# Designing a minibinder against acyl carrier protein

A surface that mixes oily side chains with acidic ones poses a chemical problem: a binder must cover the hydrophobic parts without stranding charges away from water. Here that surface belongs to acyl carrier protein from a flowering plant, and the binder is an 84-residue helical protein.

Target sequence: MQAARNAIRLLRSFPPPPPAALVWVPAGSRRVSSQASAAAVLLEKQEVTDRVLDLLRSCPFIDPSKVSPTANFKNDLQLDMLDNVQVMVAVEEEFAVEIPNSEADKISSAAHLIDYIAAHPQAK

Starting binder: SRREELREKIWAILKILFILVRKVGSEKVLRQMRSVLYAVFRGEEPEDTLFARISEISNEEVRELMKEHLSELRELVKELQALQ

Co-folded model of the target and the binder:
Amino acid sequence: MQAARNAIRLLRSFPPPPPAALVWVPAGSRRVSSQASAAAVLLEKQEVTDRVLDLLRSCPFIDPSKVSPTANFKNDLQLDMLDNVQVMVAVEEEFAVEIPNSEADKISSAAHLIDYIAAHPQAK
Amino acid sequence: SRREELREKIWAILKILFILVRKVGSEKVLRQMRSVLYAVFRGEEPEDTLFARISEISNEEVRELMKEHLSELRELVKELQALQ
């Protein structure tokens, strides 16, 4: 069941409540600031993992049985440079990000890609 | 190094070409573009029919950008091979 992963995603999607209060309308009223931070809300790593693996399995040049969260692009998935570029273009579209070419060229595994996206403030 | 610089330029051109192919939205064009690109990396001239199929893309701006970037890619690959 994914209930625990869903709960973790929900908790990471919202600011944590103050430790002393879990309600928004106590006897003393508490308010969320009208300047509620536009701070980036990072994607949960498990959501990024699931979406990255689904993307990789959907590629016609990738054997889906070789896809794993730690798969090395060259050694495990046997991707060449054209394949890597295609994957990175698909990733940018999936997560709505731009990845600088110098960084994209150096992402060599699913684990590296997942960590990069999970830390990316603009990823959606 | 010059090899690393060429690799970065080649990556950038390949990215543009695949973005353009995705805008066309045709799996056939994608397979044709991949075939053309492998021929370029093998040092082969793409078949005239492969270039003709890219020329059949109805969006003139997309078509001309593809041709321009393929021409530049070929020159970069020639330079990279000459370093070996």
């Amino acid at each position: 069941m994914q209930a625990a992963r869903n709960a973790i995603r929900l908790l990471r999607s919202f600011p944590p409540p103050p430790p002393a209060a879990l309600v928004w309308v106590p006897a003393g009223s508490r308010r969320v600031s009208s300047q509620a931070s536009a701070a980036a809300v990072l994607l949960e790593k498990q959501e990024v993992t699931d979406r990255v693996l689904d993307l990789l399995r959907s590629c016609p040049f990738i054997d889906p049985s070789k896809v794993s969260p730690t798969a090395n692009f060259k050694n495990d998935l046997q991707l060449d440079m054209l394949d890597n570029v295609q994957v990175m273009v698909a990733v940018e579209e999936e997560f709505a990000v731009e990845i600088p070419n110098s960084e994209a060229d150096k992402i060599s595994s699913a684990a590296h890609l997942i960590d990069y996206i999970a830390a990316h403030p603009q990823a959606k | 190094s010059r090899r690393e610089e060429l690799r970065e330029k080649i990556w950038a051109i390949l990215k543009i070409l695949f973005i353009l192919v995705r805008k066309v939205g045709s799996e056939k064009v994608l397979r044709q573009m991949r075939s053309v690109l492998y021929a370029v990396f093998r040092g082969e001239e793409p078949e005239d029919t492969l270039f003709a199929r890219i020329s059949e893309i109805s969006n003139e701006e997309v078509r001309e950008l593809m041709k321009e970037h393929l021409s530049e890619l070929r020159e970069l690959v020639k330079e990279l091979q000459a370093l070996q």

All structures and binding effects described here are computed, not measured. Each trial mutates the binder and is compared with the best design so far.

## Threonine in place of Lys15, tryptophan in place of Phe18

How do these first-helix mutations fare? They bring a large predicted loss, with no reliable pose. Lys15 normally pairs with target Glu92 and hydrogen-bonds to Asn101 and the Ile99 backbone, while Phe18 rests on target Val85 and Gln86. Threonine may be too short, or tryptophan too bulky.

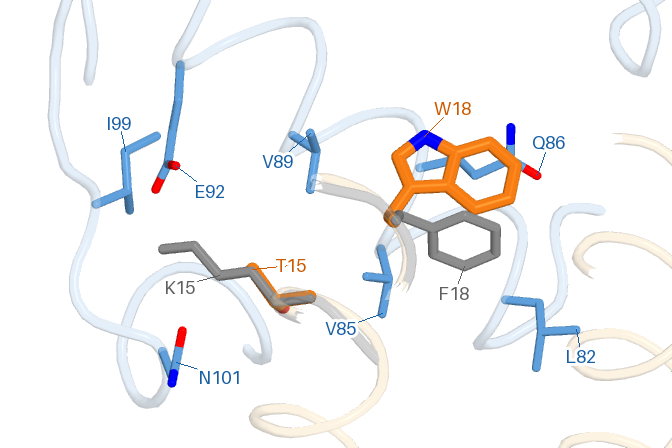
Trp18 and Thr15 overlaid on the earlier pose near target Val85 and Glu92, with old side chains gray, new ones orange and target residues blue. Each close-up shows one of several predicted models, with close polar atoms joined by dashes; some don't hold up in repeat predictions, and the text doesn't count them.

## Valine in place of Ile10, threonine in place of Ala12, glutamate in place of Lys15

What if position 15 reverses charge as its neighbors change? The variant is a far poorer predicted binder, its placement uncertain. Glutamate could repel target Glu92, and valine may shrink Ile10's contact with target Met81. Ala12 only grazes target Asn101 to begin with.

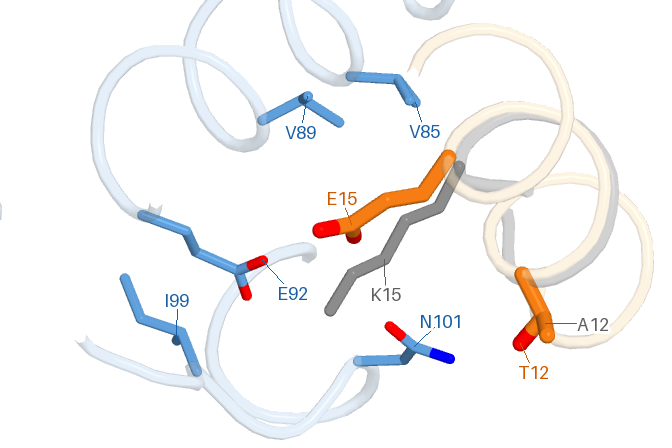
Glu15 and Thr12 overlaid on the earlier pose near target Glu92 and Asn101.

## Valine in place of Arg34, leucine in place of Phe41

What do smaller side chains do in the second helix? They are expected to hurt badly, and no dependable pose emerges. Valine cannot reproduce Arg34's salt bridge to target Asp83 or its hydrogen bond to Gln86, and leucine may fit target Leu82 less well than Phe41.

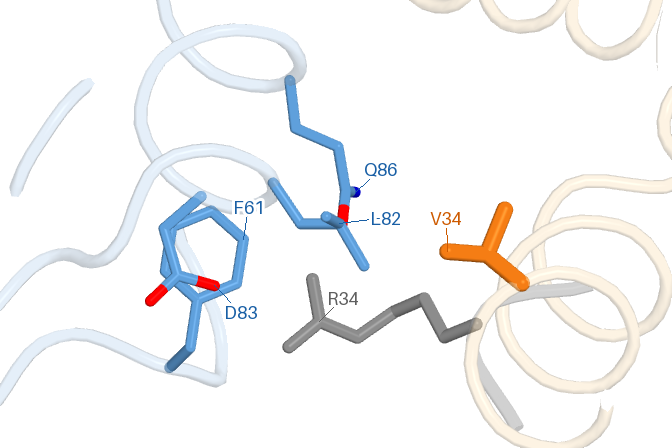
Val34 overlaid on the earlier pose near target Asp83 and Gln86.

## Histidine in place of Arg7, glycine in place of Phe18, tyrosine in place of Phe41

What follows from changing both helices? A large predicted loss, with the arrangement unresolved. Mostly neutral histidine is unlikely to keep Arg7's salt bridge to target Asp105. Glycine removes Phe18's packing surface, and tyrosine adds a hydroxyl near oily target Leu82.

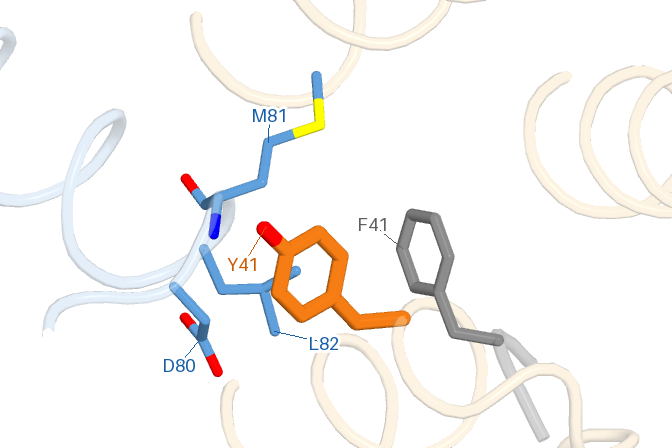
Tyr41 overlaid on the earlier pose near target Met81 and Leu82.

## Arginine in place of Trp11, lysine in place of Tyr38

What happens when two aromatics become cations? Predicted binding is about unchanged, so the starting design stays. Arg11 gives up tryptophan's contacts with target Met88, Asn101 and Ala104, but hydrogen-bonds to Asn84 and pairs with Asp105. Lys38 trades a hydrogen bond to target Asp80 for salt bridges to Asp80 and Asp83. The new polar contacts may simply offset lost packing.

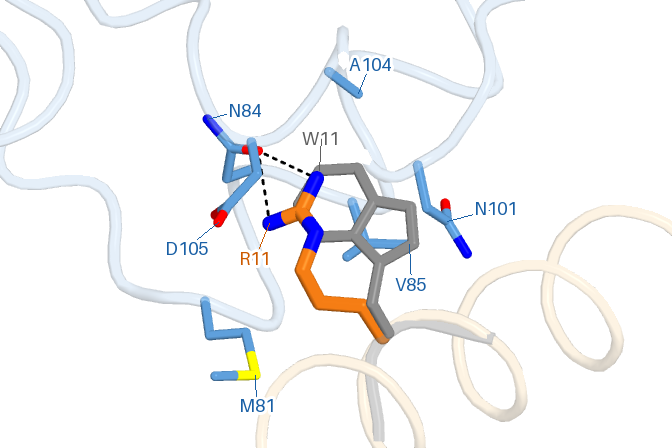
Arg11 near target Asn84 and Asp105, with the old binder overlaid on the new pose.

## Serine in place of Trp11, methionine in place of Phe18

And if the first helix sheds two rings? It gives a poorer predicted binder, docked differently. Ser11 keeps no steady contact, probably lacking the reach of tryptophan or arginine. Met18 meets target Met81 rather than Val85 and Gln86.

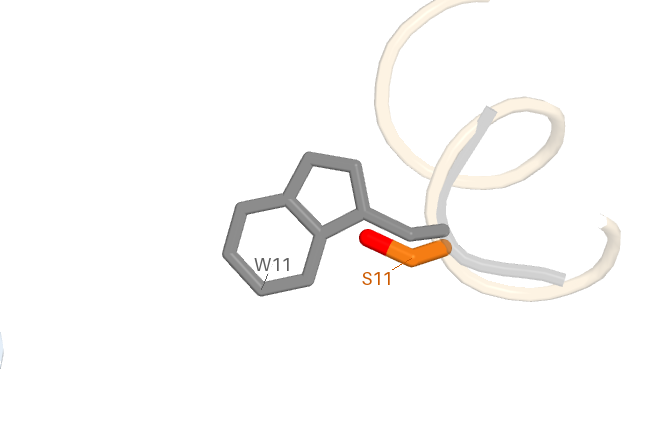
Ser11, with the old binder overlaid on the new pose and no target residue close enough to draw.

## Valine in place of Leu14, arginine in place of Lys15, glutamate in place of Arg34

How do two conservative mutations and a charge reversal combine? The variant is expected to bind much more weakly, and cannot be placed reliably. Glu34 may repel target Asp83, and valine may fall short of Leu14's partners, target Met81, Leu82 and Val85. Arg15 keeps its charge, but its own effect is hidden.

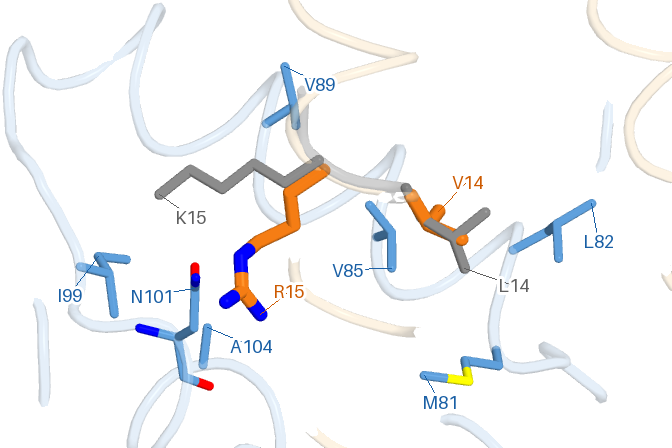
Arg15 and Val14 overlaid on the earlier pose near target Val85 and Ile99.

## Methionine in place of Ala12, glutamine in place of Arg22, methionine in place of Leu37

What do three flexible, neutral side chains bring? A large predicted loss, in a different pose. Gln22 loses arginine's salt bridge to target Glu93 and packing against Ala90. Met12 finds target Arg12, and Met37 spreads from target Leu82 to Met81 and Val85, so new contacts need not mean improvement.

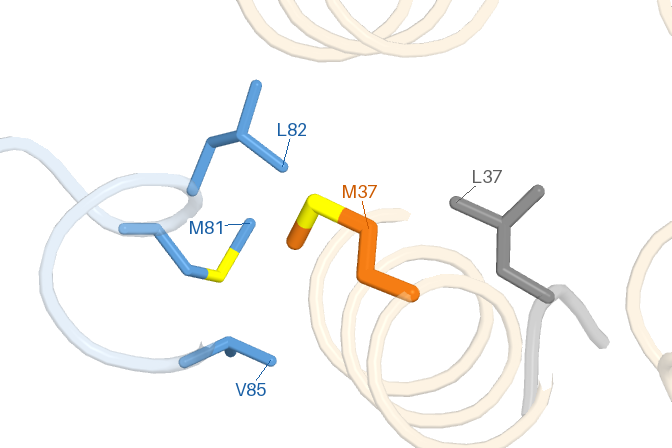
Met37 near target Met81, Leu82 and Val85, with the old binder overlaid on the new pose.

## Leucine in place of Glu8, arginine in place of Trp11, glycine in place of Ala12

What comes of reworking this stretch of the first helix? A predicted gain, and all three mutations carry forward. The pose shifts. Glu8 only brushed target Ser102, whereas Leu8 lies against Asp105. Arg11 hydrogen-bonds to target Asn84 and retains packing on Met81, Val85, Ala104 and Asp105; Gly12 still just grazes target Asn101. Less negative charge near Asp105 may help, though no mutation is isolated.

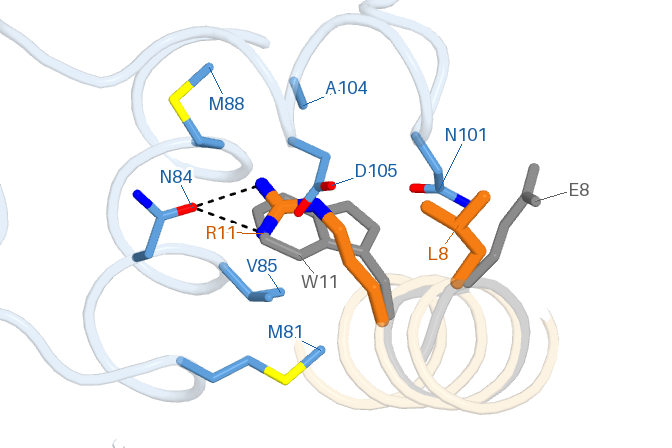
Arg11 and Leu8 near target Asn84 and Asp105, with the old binder overlaid on the new pose.

## Alanine in place of Val40, isoleucine in place of Glu45

What about the second helix's end and the following loop? These mutations are expected to hurt greatly, leaving the pose in doubt. Neither original residue steadily touches the target, so contacts do not explain this.

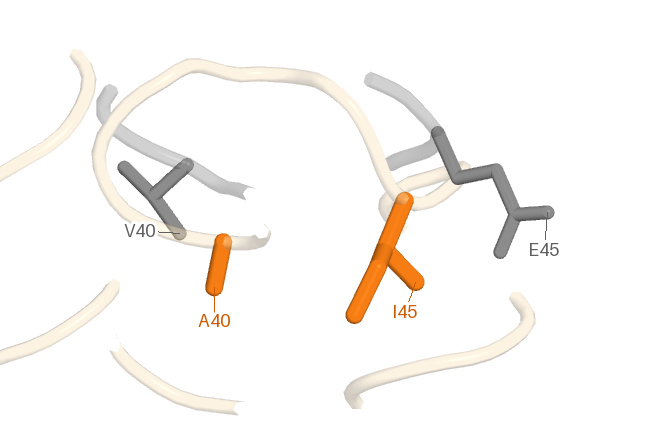
Ile45 and Ala40 overlaid on the earlier pose, with no target residue close enough to draw.

## Aspartate in place of Arg34, methionine in place of Leu80

How does a short acid fare alongside a fourth-helix mutation? The result is a much poorer predicted binder with no settled pose. Like valine and glutamate, aspartate cannot form a salt bridge with target Asp83, a plausible shared cause. Binder Leu80 only skims target Leu10.

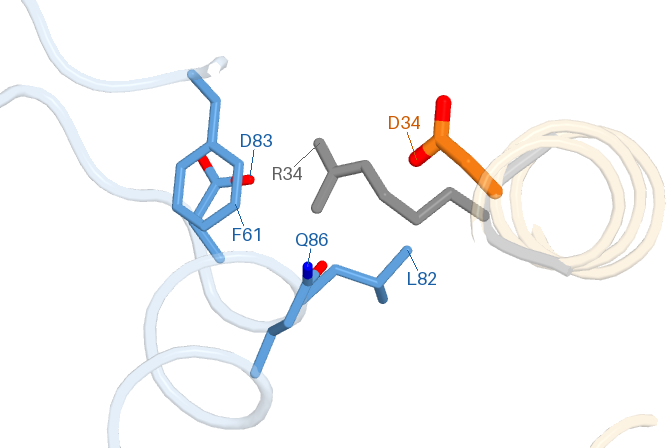
Asp34 overlaid on the earlier pose near target Asp83 and Gln86.

## Threonine in place of Arg7, arginine in place of Leu30, lysine in place of Arg42

What does redistributing positive charge do? It produces a predicted loss and a shifted pose. Thr7 forfeits the salt bridge to target Asp105 and merely brushes Met81. Arg30 loses leucine's contact with target Gln86, while position 42 remains unengaged.

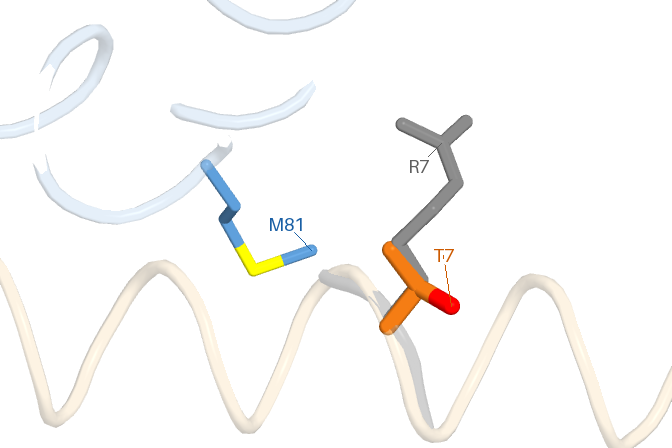
Thr7 near target Met81, with the old binder overlaid on the new pose.

## Histidine in place of Leu8, serine in place of Arg22

How do these polar mutations compare? The variant is expected to be a weaker binder. In its shifted pose, His8 touches target Ser102 as well as Asp105. Ser22 hydrogen-bonds to target Glu93, probably a poor substitute for arginine's salt bridge and packing on Ala90.

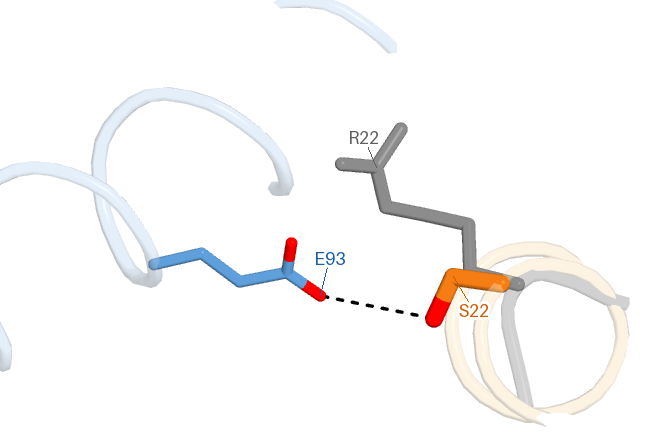
Ser22 near target Glu93, with the old binder overlaid on the new pose.

## Lysine in place of Leu14, methionine in place of Lys15, valine in place of Ile19

What if the lysine moves back one position while Ile19 shrinks? The predicted loss is large and the docking uncertain. Lys14 could bury charge against target Met81 and Val85, Met15 cannot pair with target Glu92, and Val19 may cover target Val89 less fully.

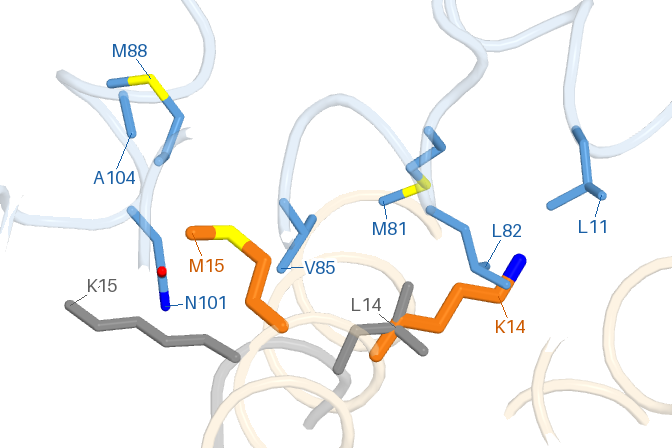
Met15 and Lys14 overlaid on the earlier pose near target Met81 and Val85.

## Methionine in place of Arg7, valine in place of Leu14, arginine in place of Leu37

What if an arginine leaves one helix and appears on the other? With Val14, this is expected to hurt severely, and no trustworthy pose remains. Met7 has no charge for target Asp105, valine again shortens position 14, and Arg37 puts charge where leucine met oily target Leu82.

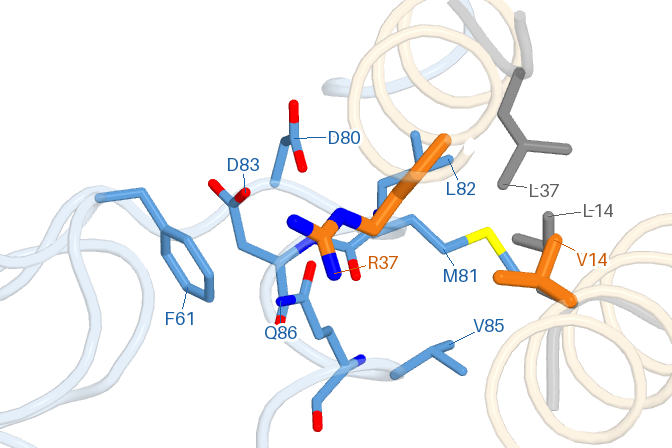
Arg37 and Val14 overlaid on the earlier pose near target Leu82 and Val85.

## Leucine in place of Phe18, valine in place of Phe41

How do aliphatic side chains compare with these rings? They make a far poorer predicted binder. Neither keeps steady contact, whereas Phe18 met target Val85 and Gln86, and Phe41 met target Leu11 and Leu82. As the pose shifts, binder Leu14, Lys15 and Ile19 also lose contacts, suggesting that the rings help seat the helices.

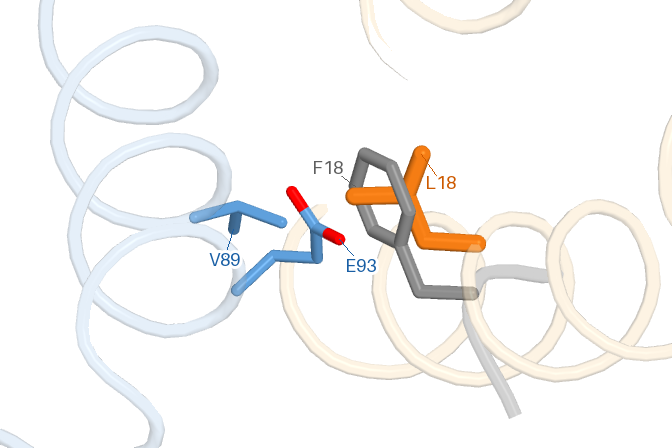
Leu18 with target Val89 and Glu93, and the old binder overlaid on the new pose.

## Lysine in place of Tyr38, lysine in place of Glu44

What do two more lysines do? They bring a predicted gain, and both carry forward. Lys38 gives up tyrosine's contact with target Leu11, keeps Leu82, and replaces the Asp80 hydrogen bond with salt bridges to Asp80 and Asp83. Binder Arg11 now pairs with target Asp105. Loop position 44 makes no steady contact either way, but its new charge may suit this acidic site. Since Arg11 and Lys38 alone left predicted binding unchanged, the accompanying mutations may matter.

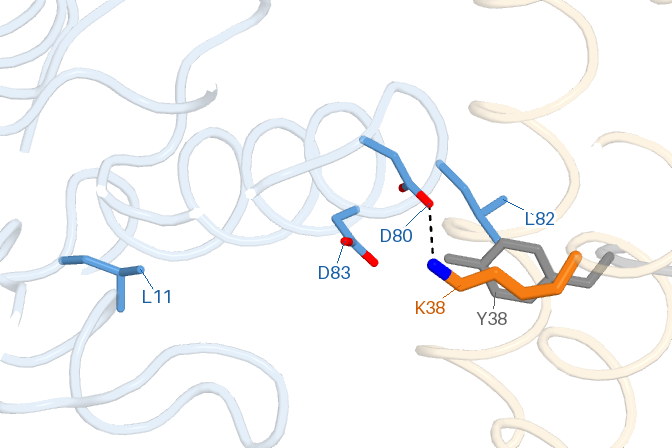
Lys38 near target Asp80, Leu82 and Asp83.

## Arginine in place of Phe51, serine in place of Glu75, leucine in place of Gln81

What about the third and fourth helices? Predicted binding is essentially level, and these mutations are not kept. None of these binder positions holds a steady target contact before or after.

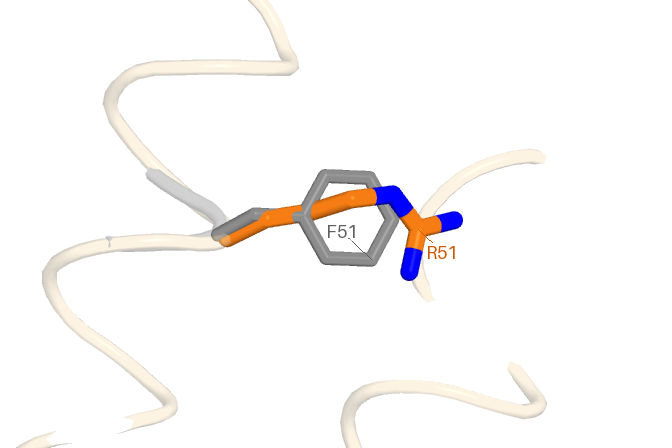
Arg51, with no target residue close enough to draw.

## What this target wants from a binder

The best design overall carries Leu8, Arg11, Gly12, Lys38 and Lys44. It is expected to be a far stronger binder than the start, and its interface is modelled with confidence.

Final binder: SRREELRLKIRGILKILFILVRKVGSEKVLRQMRSVLKAVFRGKEPEDTLFARISEISNEEVRELMKEHLSELRELVKELQALQ

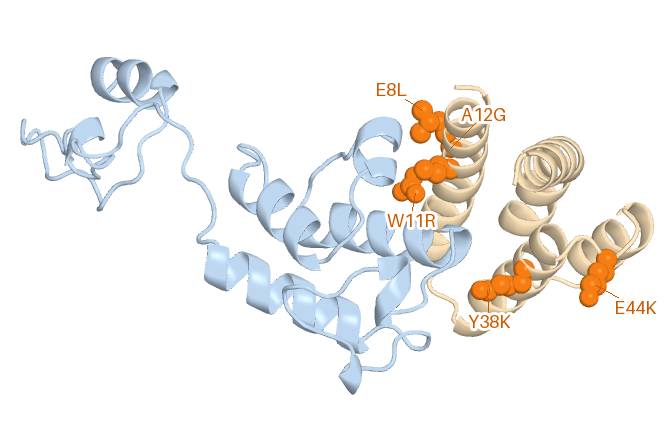
The final complex, with the target pale blue, the binder pale orange and side chains that differ from the start as orange spheres.

The predictions favor a hydrophobic center on the first two helices. Binder Ile10, Leu14, Phe18, Ile19, Leu37 and Phe41 cover target Met81, Leu82, Val85 and Val89, while binder Leu8 lies against target Asn101, Ser102 and Asp105.

Around that center, they favor long, positive side chains: Arg7 and Arg11 for target Asp105, Lys15 for Glu92, Arg22 for Glu93, Arg34 for Asp83, and Lys38 for Asp80 and Asp83.

Because mutations always came in groups, single-position lessons remain inferences. Still, the predictions argue against acids at 15 or 34, neutral residues at 7 or 22, a tiny side chain at 11, charges at 14 or 37, and replacing either Phe18 or Phe41.